Designing a minibinder for citrate lyase subunit gamma

The target is citrate lyase subunit gamma from Acidaminococcaceae.

Target sequence: MEFTDKMVTAGSNAKHDLLLRLELGGTTREIEVHSKVEKKFGDAIRADVNQVLDEYQIQGAKVEVEDLGAWDFAILARTETAVKRALKKEEAAK

Starting binder: MSEEDKKELLKLLEEMKKKAKKLPNEDIREEALDAIDAMIRFVLNGGESFKRGDYNPKEIVEAIKYFLSGYFKDYLPK

Predicted starting complex, target first:
């Protein structure tokens, strides 16, 4: 997944965490999941990311998730932090 | 998750939230508070969004404590 200098990150590759890359923009959501458990939990991971995007009324974003076993709460937390960082970055660029 | 487990986790999370508000770096403070608020919502919701029939409540407690240790290594109970 290709990002520009507008990209933000949240989280880490530590146990039970995830590294999330996010860039706001456009009218569509592109969520790419890299996880050893993607076949089993990939839809749940995407649902968590989409839940946060819905809460912040984000129409379009590129999201890349690097996961080594993150729980639901971690995915929600890191997505929220990334969205907040991206929104702050947009405000600063105005 | 049992009601007793919920009460214990919520008590820990509220204590850690108070400590997180005192973190000096704004970016780290915001990230920790977002994580703690997400954990509180997750616990209050009983972990329902991840119930796939293979959840172990002990693993949930371990994951929360491990996650918090990234911010509060010297302040967590053993």
């Amino acid at each position: 997944m290709e990002f520009t200098d507008k990209m933000v990150t949240a989280g880490s590759n530590a146990k039970h965490d995830l590294l999330l890359r996010l860039e706001l923009g456009g009218t569509t959501r592109e969520i790419e999941v890299h996880s050893k458990v993607e076949k089993k939990f990939g839809d749940a991971i995407r649902a968590d990311v989409n839940q946060v995007l819905d809460e912040y009324q984000i129409q379009g974003a590129k999201v890349e998730v690097e996961d080594l076993g993150a729980w639901d709460f971690a995915i929600l937390a890191r997505t929220e932090t990334a969205v907040k960082r991206a929104l702050k970055k947009e405000e600063a660029a105005k | 998750m049992s009601e007793e487990d919920k009460k214990e986790l919520l008590k820990l999370l509220e204590e850690m939230k108070k400590k997180a508000k005192k973190l000096p770096n704004e970016d780290i403070r915001e990230e920790a508070l977002d994580a703690i608020d997400a954990m509180i919502r997750f616990v209050l919701n009983g972990g329902e969004s991840f119930k796939r029939g293979d959840y172990n409540p002990k693993e949930i407690v371990e994951a929360i404590k491990y996650f918090l240790s990234g911010y509060f290594k010297d302040y967590l109970p053993k």

Nothing here is measured in the laboratory: every structure and every effect on binding is a computational prediction.

Problem: What happens when the binder's second helix receives the mutation M to I at position 39?

Solution: The mutant is about as likely to bind as the starting design, by the model. Both side chains rest against the target's F73, so either hydrophobic residue seems to serve. The starting design remains the incumbent, the best so far and the basis for the next mutant.

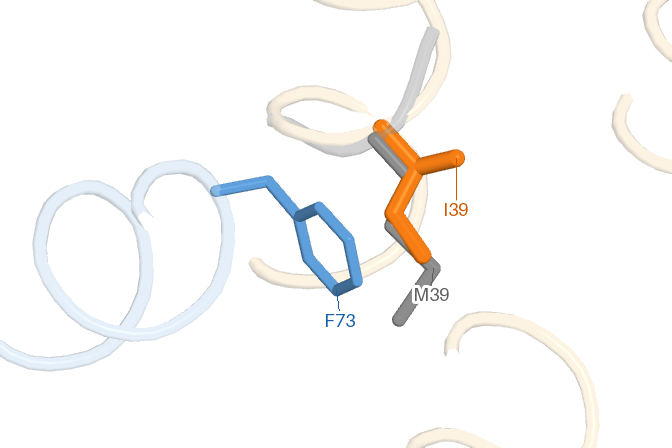
M to I at position 39 beside target F73, with the old side chain gray, the new one orange and target residues blue. Throughout, dashed lines are the polar contacts of just the one model drawn; some don't hold up in repeat predictions, and the text doesn't count them.

Problem: How does K to T at position 51, in a binder loop, affect binding?

Solution: It is predicted to boost binding, and the mutant becomes the incumbent. K51 has no lasting contact, whereas T51 nestles against target A44, I45, D72 and I75 and hydrogen bonds to D72 and the A70 backbone. Binder R52 also gains a hydrogen bond to the target's G69 backbone. Threonine's methyl and hydroxyl groups probably suit this partly greasy, partly polar site.

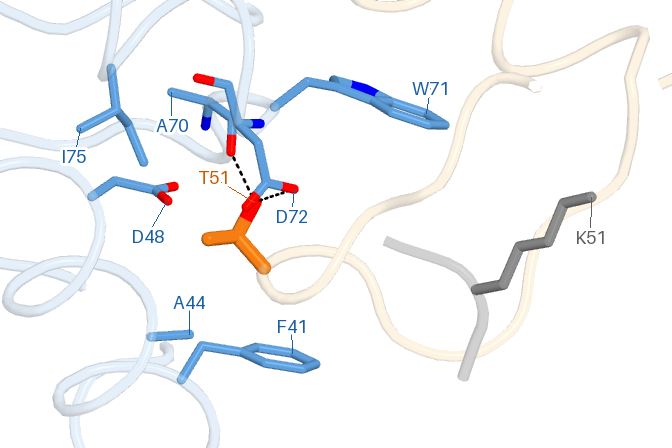
K to T at position 51, the old binder overlaid on the new pose, with target A44, A70, D72 and I75.

Problem: What follows from I to Y at position 60, in the binder's third helix?

Solution: The model makes this mutant far less likely to bind, and the incumbent stays. Tyrosine touches target W71 just as isoleucine does, but the salt bridge from binder E31 to target R78 disappears, as does binder A38's contact with target F73. The larger ring may shift the helices.

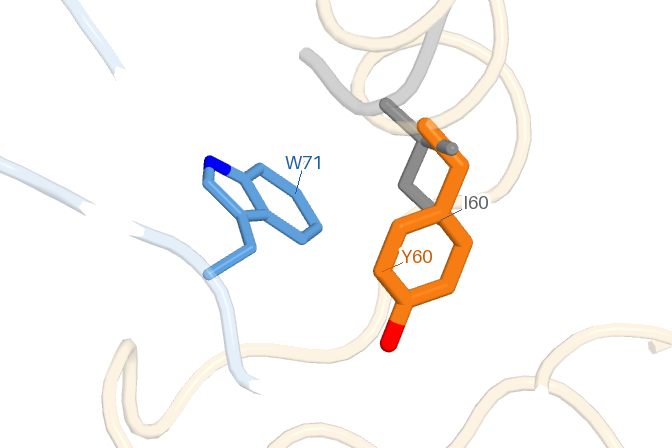
R-group change of I to Y at position 60, with target W71.

Problem: How does the binder's loop respond to R to Y at position 52?

Solution: The mutation is predicted to diminish binding and is dropped. Arginine lies against target W71 and hydrogen bonds to the G69 backbone; tyrosine merely leans on G69 and A70. Binder T51 also loses touch with target I45 and I75, suggesting that the rigid ring unsettles the loop.

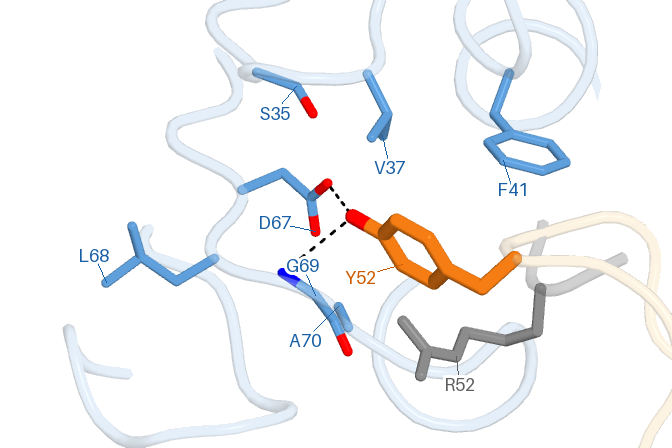
R to Y at position 52, with target F41, G69 and A70.

Problem: What is the effect of M to Q at position 39?

Solution: By the model, the mutant is less likely to bind, so the incumbent stands. Glutamine keeps methionine's contact with target F73. Since isoleucine is tolerated here, the likely cost is a polar amide beside a hydrophobic ring.

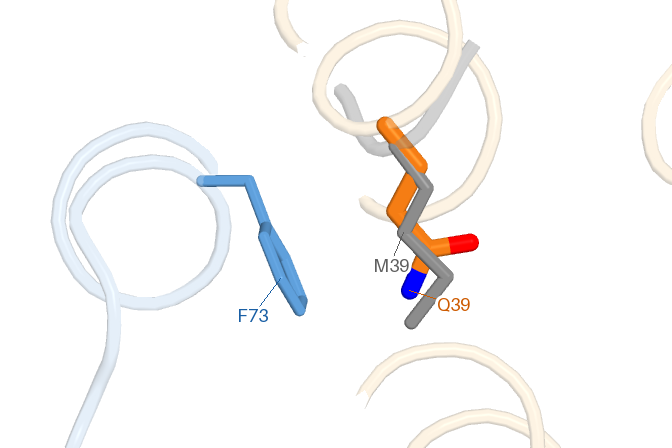
M to Q at position 39, with target F73.

Problem: What does E to K at position 31, in the binder's second helix, do?

Solution: It is predicted to diminish binding sharply and is discarded. E31 forms salt bridges with target R78 and R85 and a hydrogen bond to the G11 backbone. With lysine, the complex cannot be modelled with confidence. A positive charge is presumably a poor replacement for an acid between arginines.

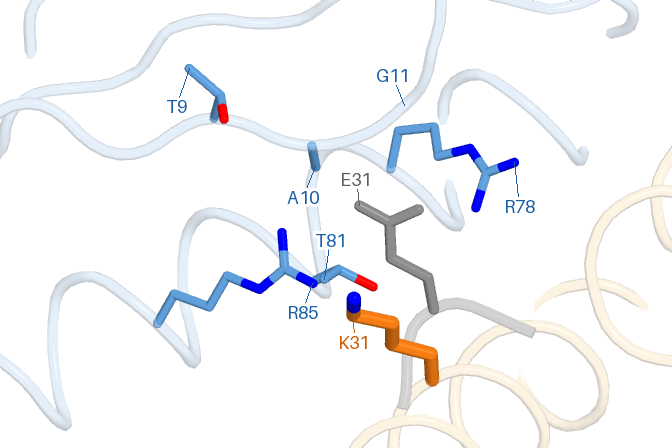
E to K at position 31, with target G11, R78 and R85.

Problem: How does the binder fare with F to D at position 42, in its second helix?

Solution: It is less likely to bind, by the model, and F42 is retained. Phenylalanine covers target W71 and F73, while aspartate only grazes F73. Binder S49 and F50 also lose their hydrogen bonds to target D72. A short, charged side chain probably leaves this aromatic patch poorly covered.

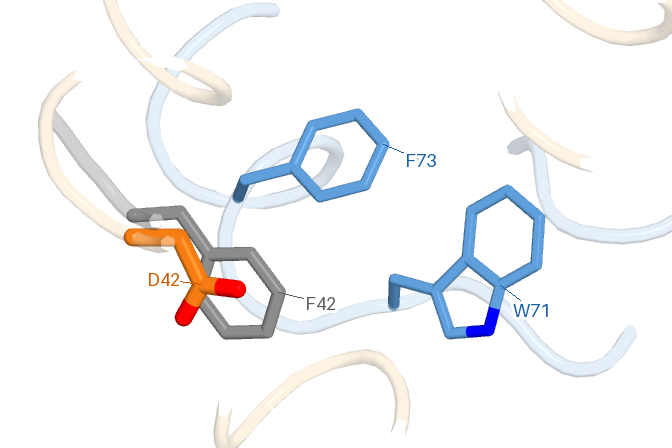
F to D at position 42, with target W71 and F73.

Problem: What comes of A to W at position 63, in the binder's third helix?

Solution: The mutation is predicted to diminish binding, leaving the incumbent in place. Alanine sits against target H16 and W71. Tryptophan keeps those contacts, reaches F73 and hydrogen bonds to the K15 backbone, but binder Y66 and F67 come away from target H16. Its bulk appears to displace useful neighbors.

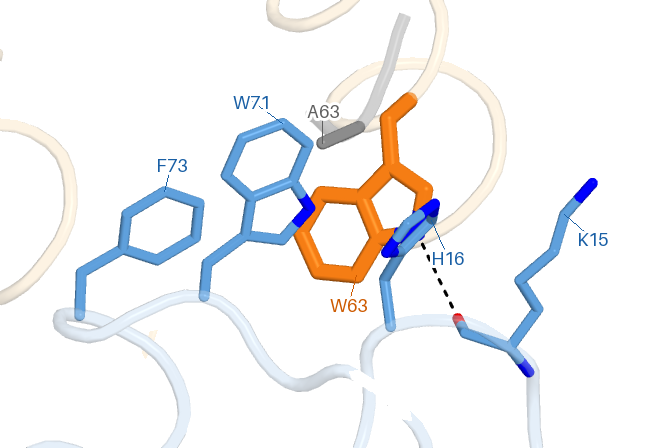
A to W at position 63, with target K15, H16, W71 and F73.

Problem: What happens with E to Y at position 31?

Solution: The model rates this mutant much less likely to bind, and it is set aside. As with lysine, no reliable arrangement of the complex emerges. Tyrosine is neutral, so repulsion cannot be the whole explanation: losing glutamate's salt bridges to target R78 and R85 probably matters in itself.

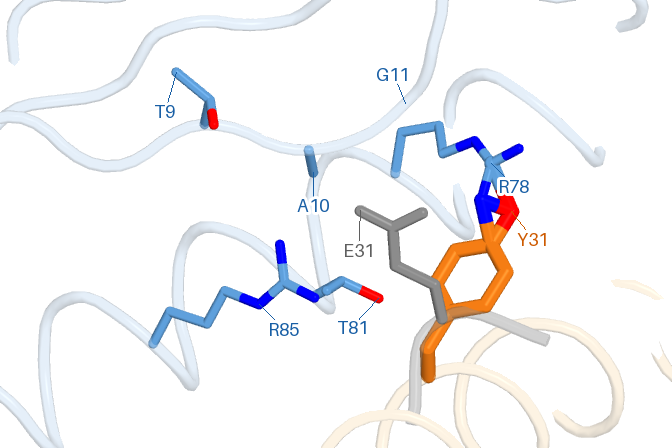
E to Y at position 31, with target G11, R78 and R85.

Problem: How does E to R at position 30, in the binder's second helix, affect binding?

Solution: Binding is predicted to diminish, so E30 stays. Glutamate touches target T81 and forms a salt bridge with R85, whereas arginine finds no stable partner. The basic face of this target helix, which also carries K84 and K88, likely repels it.

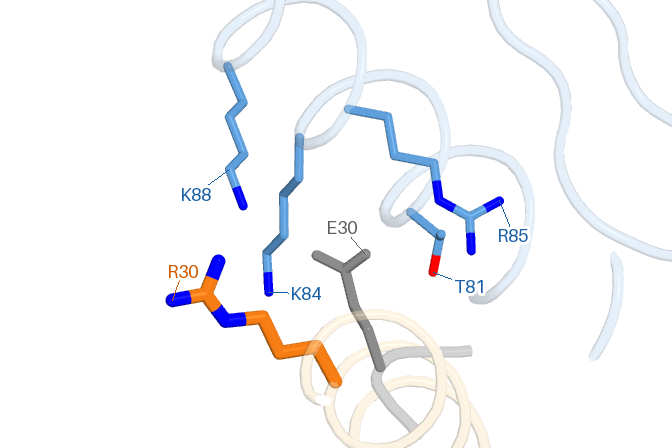
E to R at position 30, with target T81, K84, R85 and K88.

Problem: What follows from A to L at position 35, in the same binder helix?

Solution: This mutant is more likely to bind, by the model, and takes over as the incumbent. Alanine hardly reaches target A77 and R78, while leucine settles against F73 and A77. Binder F67 loses contact with target R78, but filling a hydrophobic gap seems to outweigh that.

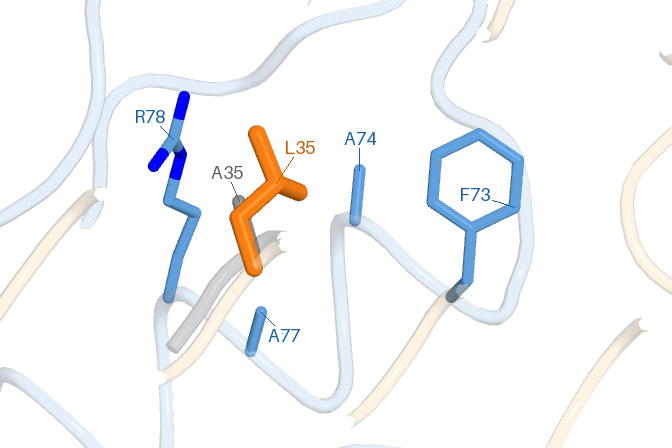
A to L at position 35, with target F73, A74, A77 and R78.

Problem: What does S to Y at position 49, in the binder's loop, do?

Solution: It is predicted to diminish binding and is not kept. Serine touches target W71 and hydrogen bonds to D72; tyrosine only brushes target Q51 and D72. Binder F50 and T51 also lose hydrogen bonds to target D72 and A70, respectively. The loop probably needs a compact residue to lie close.

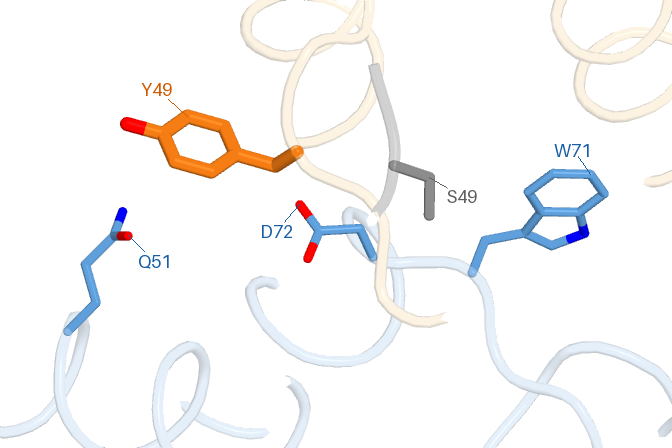
S to Y at position 49, with target Q51, W71 and D72.

Problem: With L35 in the binder, how does R to Y at position 52 fare?

Solution: The mutant is again less likely to bind, by the model, and the incumbent holds. Tyrosine contacts target F41, G69 and A70 but gives up arginine's contact with W71 and hydrogen bond to G69. Binder S49, F50 and T51 lose contacts too, which again suggests a disturbed loop.

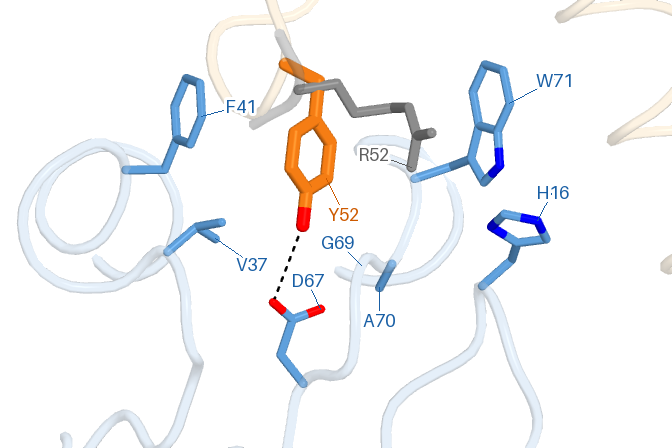
R to Y at position 52, with target F41, G69, A70 and W71.

Problem: What is the effect of A to L at position 38, in the binder's second helix?

Solution: The mutation is predicted to diminish binding greatly, so alanine remains. A38 fits against target F73 and A77, whereas leucine contacts L76 and A77. Despite new salt bridges elsewhere, binder E31 loses its bridge to target R78, and binder D34 its hydrogen bond to target T81. Unlike position 35, this spot seems too tight for leucine.

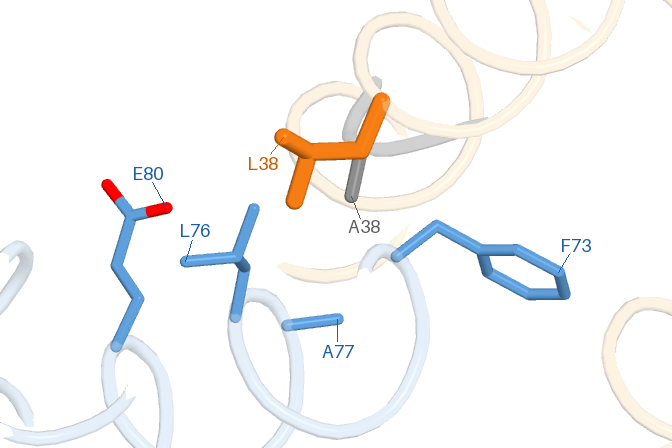
A to L at position 38, with target F73, L76 and A77.

Problem: What comes of F to H at position 67, in the binder's third helix?

Solution: The change is predicted to boost binding, making this mutant the incumbent. Histidine keeps phenylalanine's contacts with target H16, D17 and F73 and adds a hydrogen bond to the H16 backbone. Target A74 now meets binder L35 instead. A polar ring plausibly suits this partly polar site, even though binder T51 loses some hydrogen bonds.

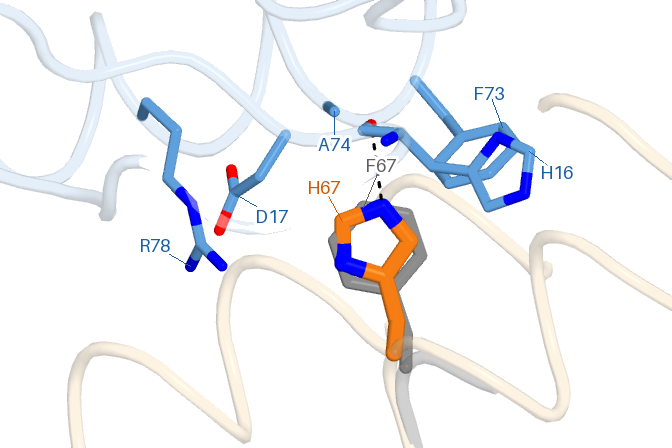
F to H at position 67, with target H16, D17, F73 and A74.

Problem: With H67 also in the binder, what does R to Y at position 52 do?

Solution: The model finds the mutant far less likely to bind, and it is dropped. Here arginine hydrogen bonds to the target's A70 backbone and lies against W71. Tyrosine contacts target V37, F41 and G69 and even hydrogen bonds to the G69 backbone. Every tyrosine mutant at this position gives up W71, which may be the common cost.

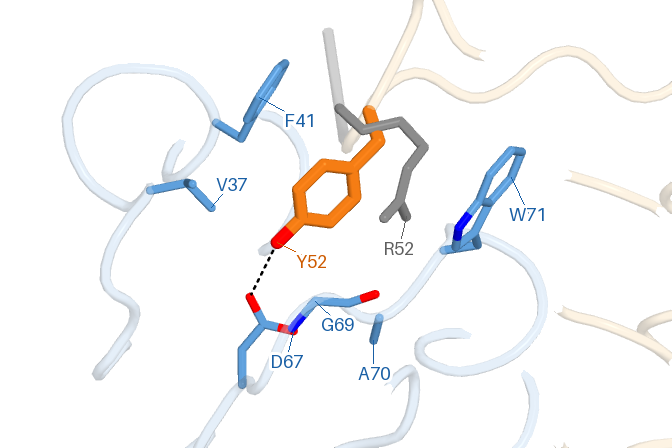
R to Y at position 52, with target V37, F41, G69, A70 and W71.

Problem: How does the binder respond to I to K at position 28, in its second helix?

Solution: Predicted binding is essentially unchanged, and the incumbent is kept. Neither side chain makes lasting contact with the target, which probably explains the indifference.

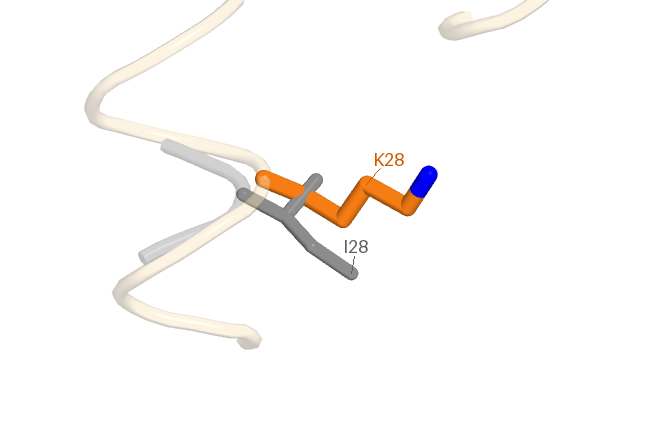
I to K at position 28, with no target residue near enough to draw.

Problem: What happens when the current incumbent receives M to Q at position 39?

Solution: Once more the mutation is predicted to diminish binding, so methionine stays. Glutamine still touches target F73, but binder L35 loses target A74 and binder E31 loses its salt bridge to target R78. The repeated result supports a preference for hydrophobic residues here.

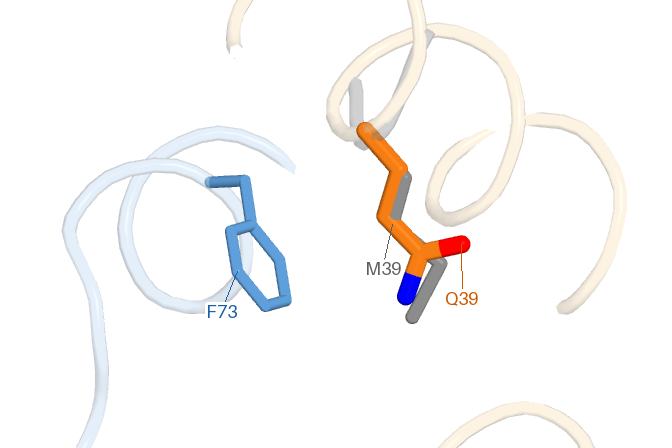
M to Q at position 39, with target F73.

Problem: What follows from E to P at position 31?

Solution: By the model, the mutant is less likely to bind, and E31 is retained. Proline touches only target T81, forfeiting the salt bridges to R78 and R85 and the hydrogen bond to G11. All the replacements tried here remove the negative charge, a plausible shared cause. The contacts do not explain why proline costs less than lysine or tyrosine.

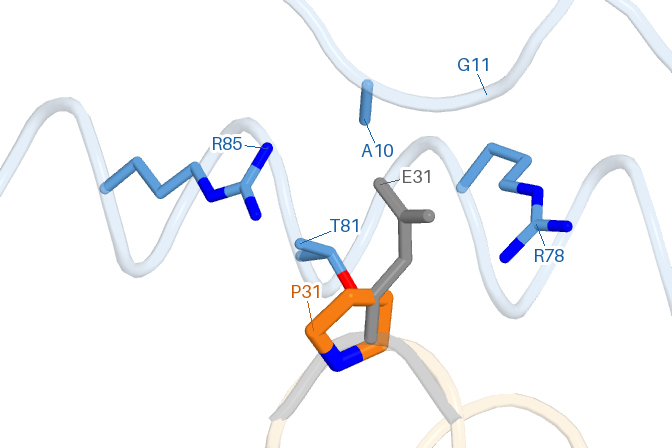
E to P at position 31, with target G11, R78, T81 and R85.

The best design overall combines K to T at position 51, A to L at position 35 and F to H at position 67. It is far more likely to bind than the starting design, by the model, and its interface is predicted with confidence.

Final binder: MSEEDKKELLKLLEEMKKKAKKLPNEDIREEALDLIDAMIRFVLNGGESFTRGDYNPKEIVEAIKYHLSGYFKDYLPK

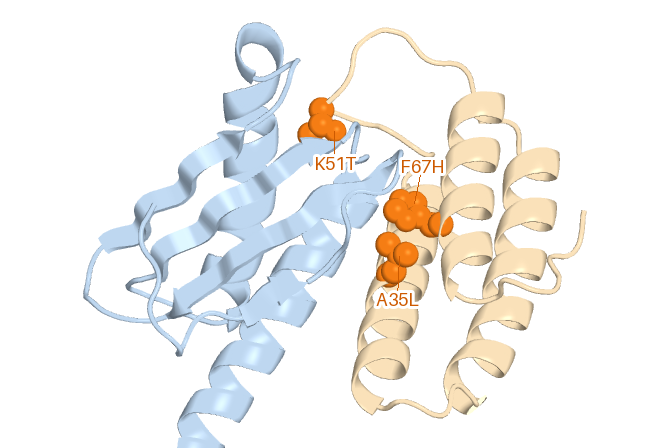
The final complex, with the target pale blue, the binder pale orange and side chains that differ from the start as orange spheres.

The predictions favor hydrophobic cover for the target's W71, F73 and A77, supplied by binder L35, M39 (or isoleucine), F42 and I60. Size matters: alanine is favored at binder positions 38 and 63, and isoleucine over tyrosine at 60. Polar or charged replacements at 39 and 42 are disfavored.

Around that core, the predictions favor acids at binder positions 30 and 31, facing target R78, R85 and K88, and histidine at 67 to reach the target's H16 backbone. In the loop they favor small hydroxyl-bearing residues at 49 and 51 for target D72, and arginine at 52 against target W71. The changes to avoid, by the model, are losing the acid at 31, adding positive charge opposite the basic helix, and putting tyrosine at 49 or 52.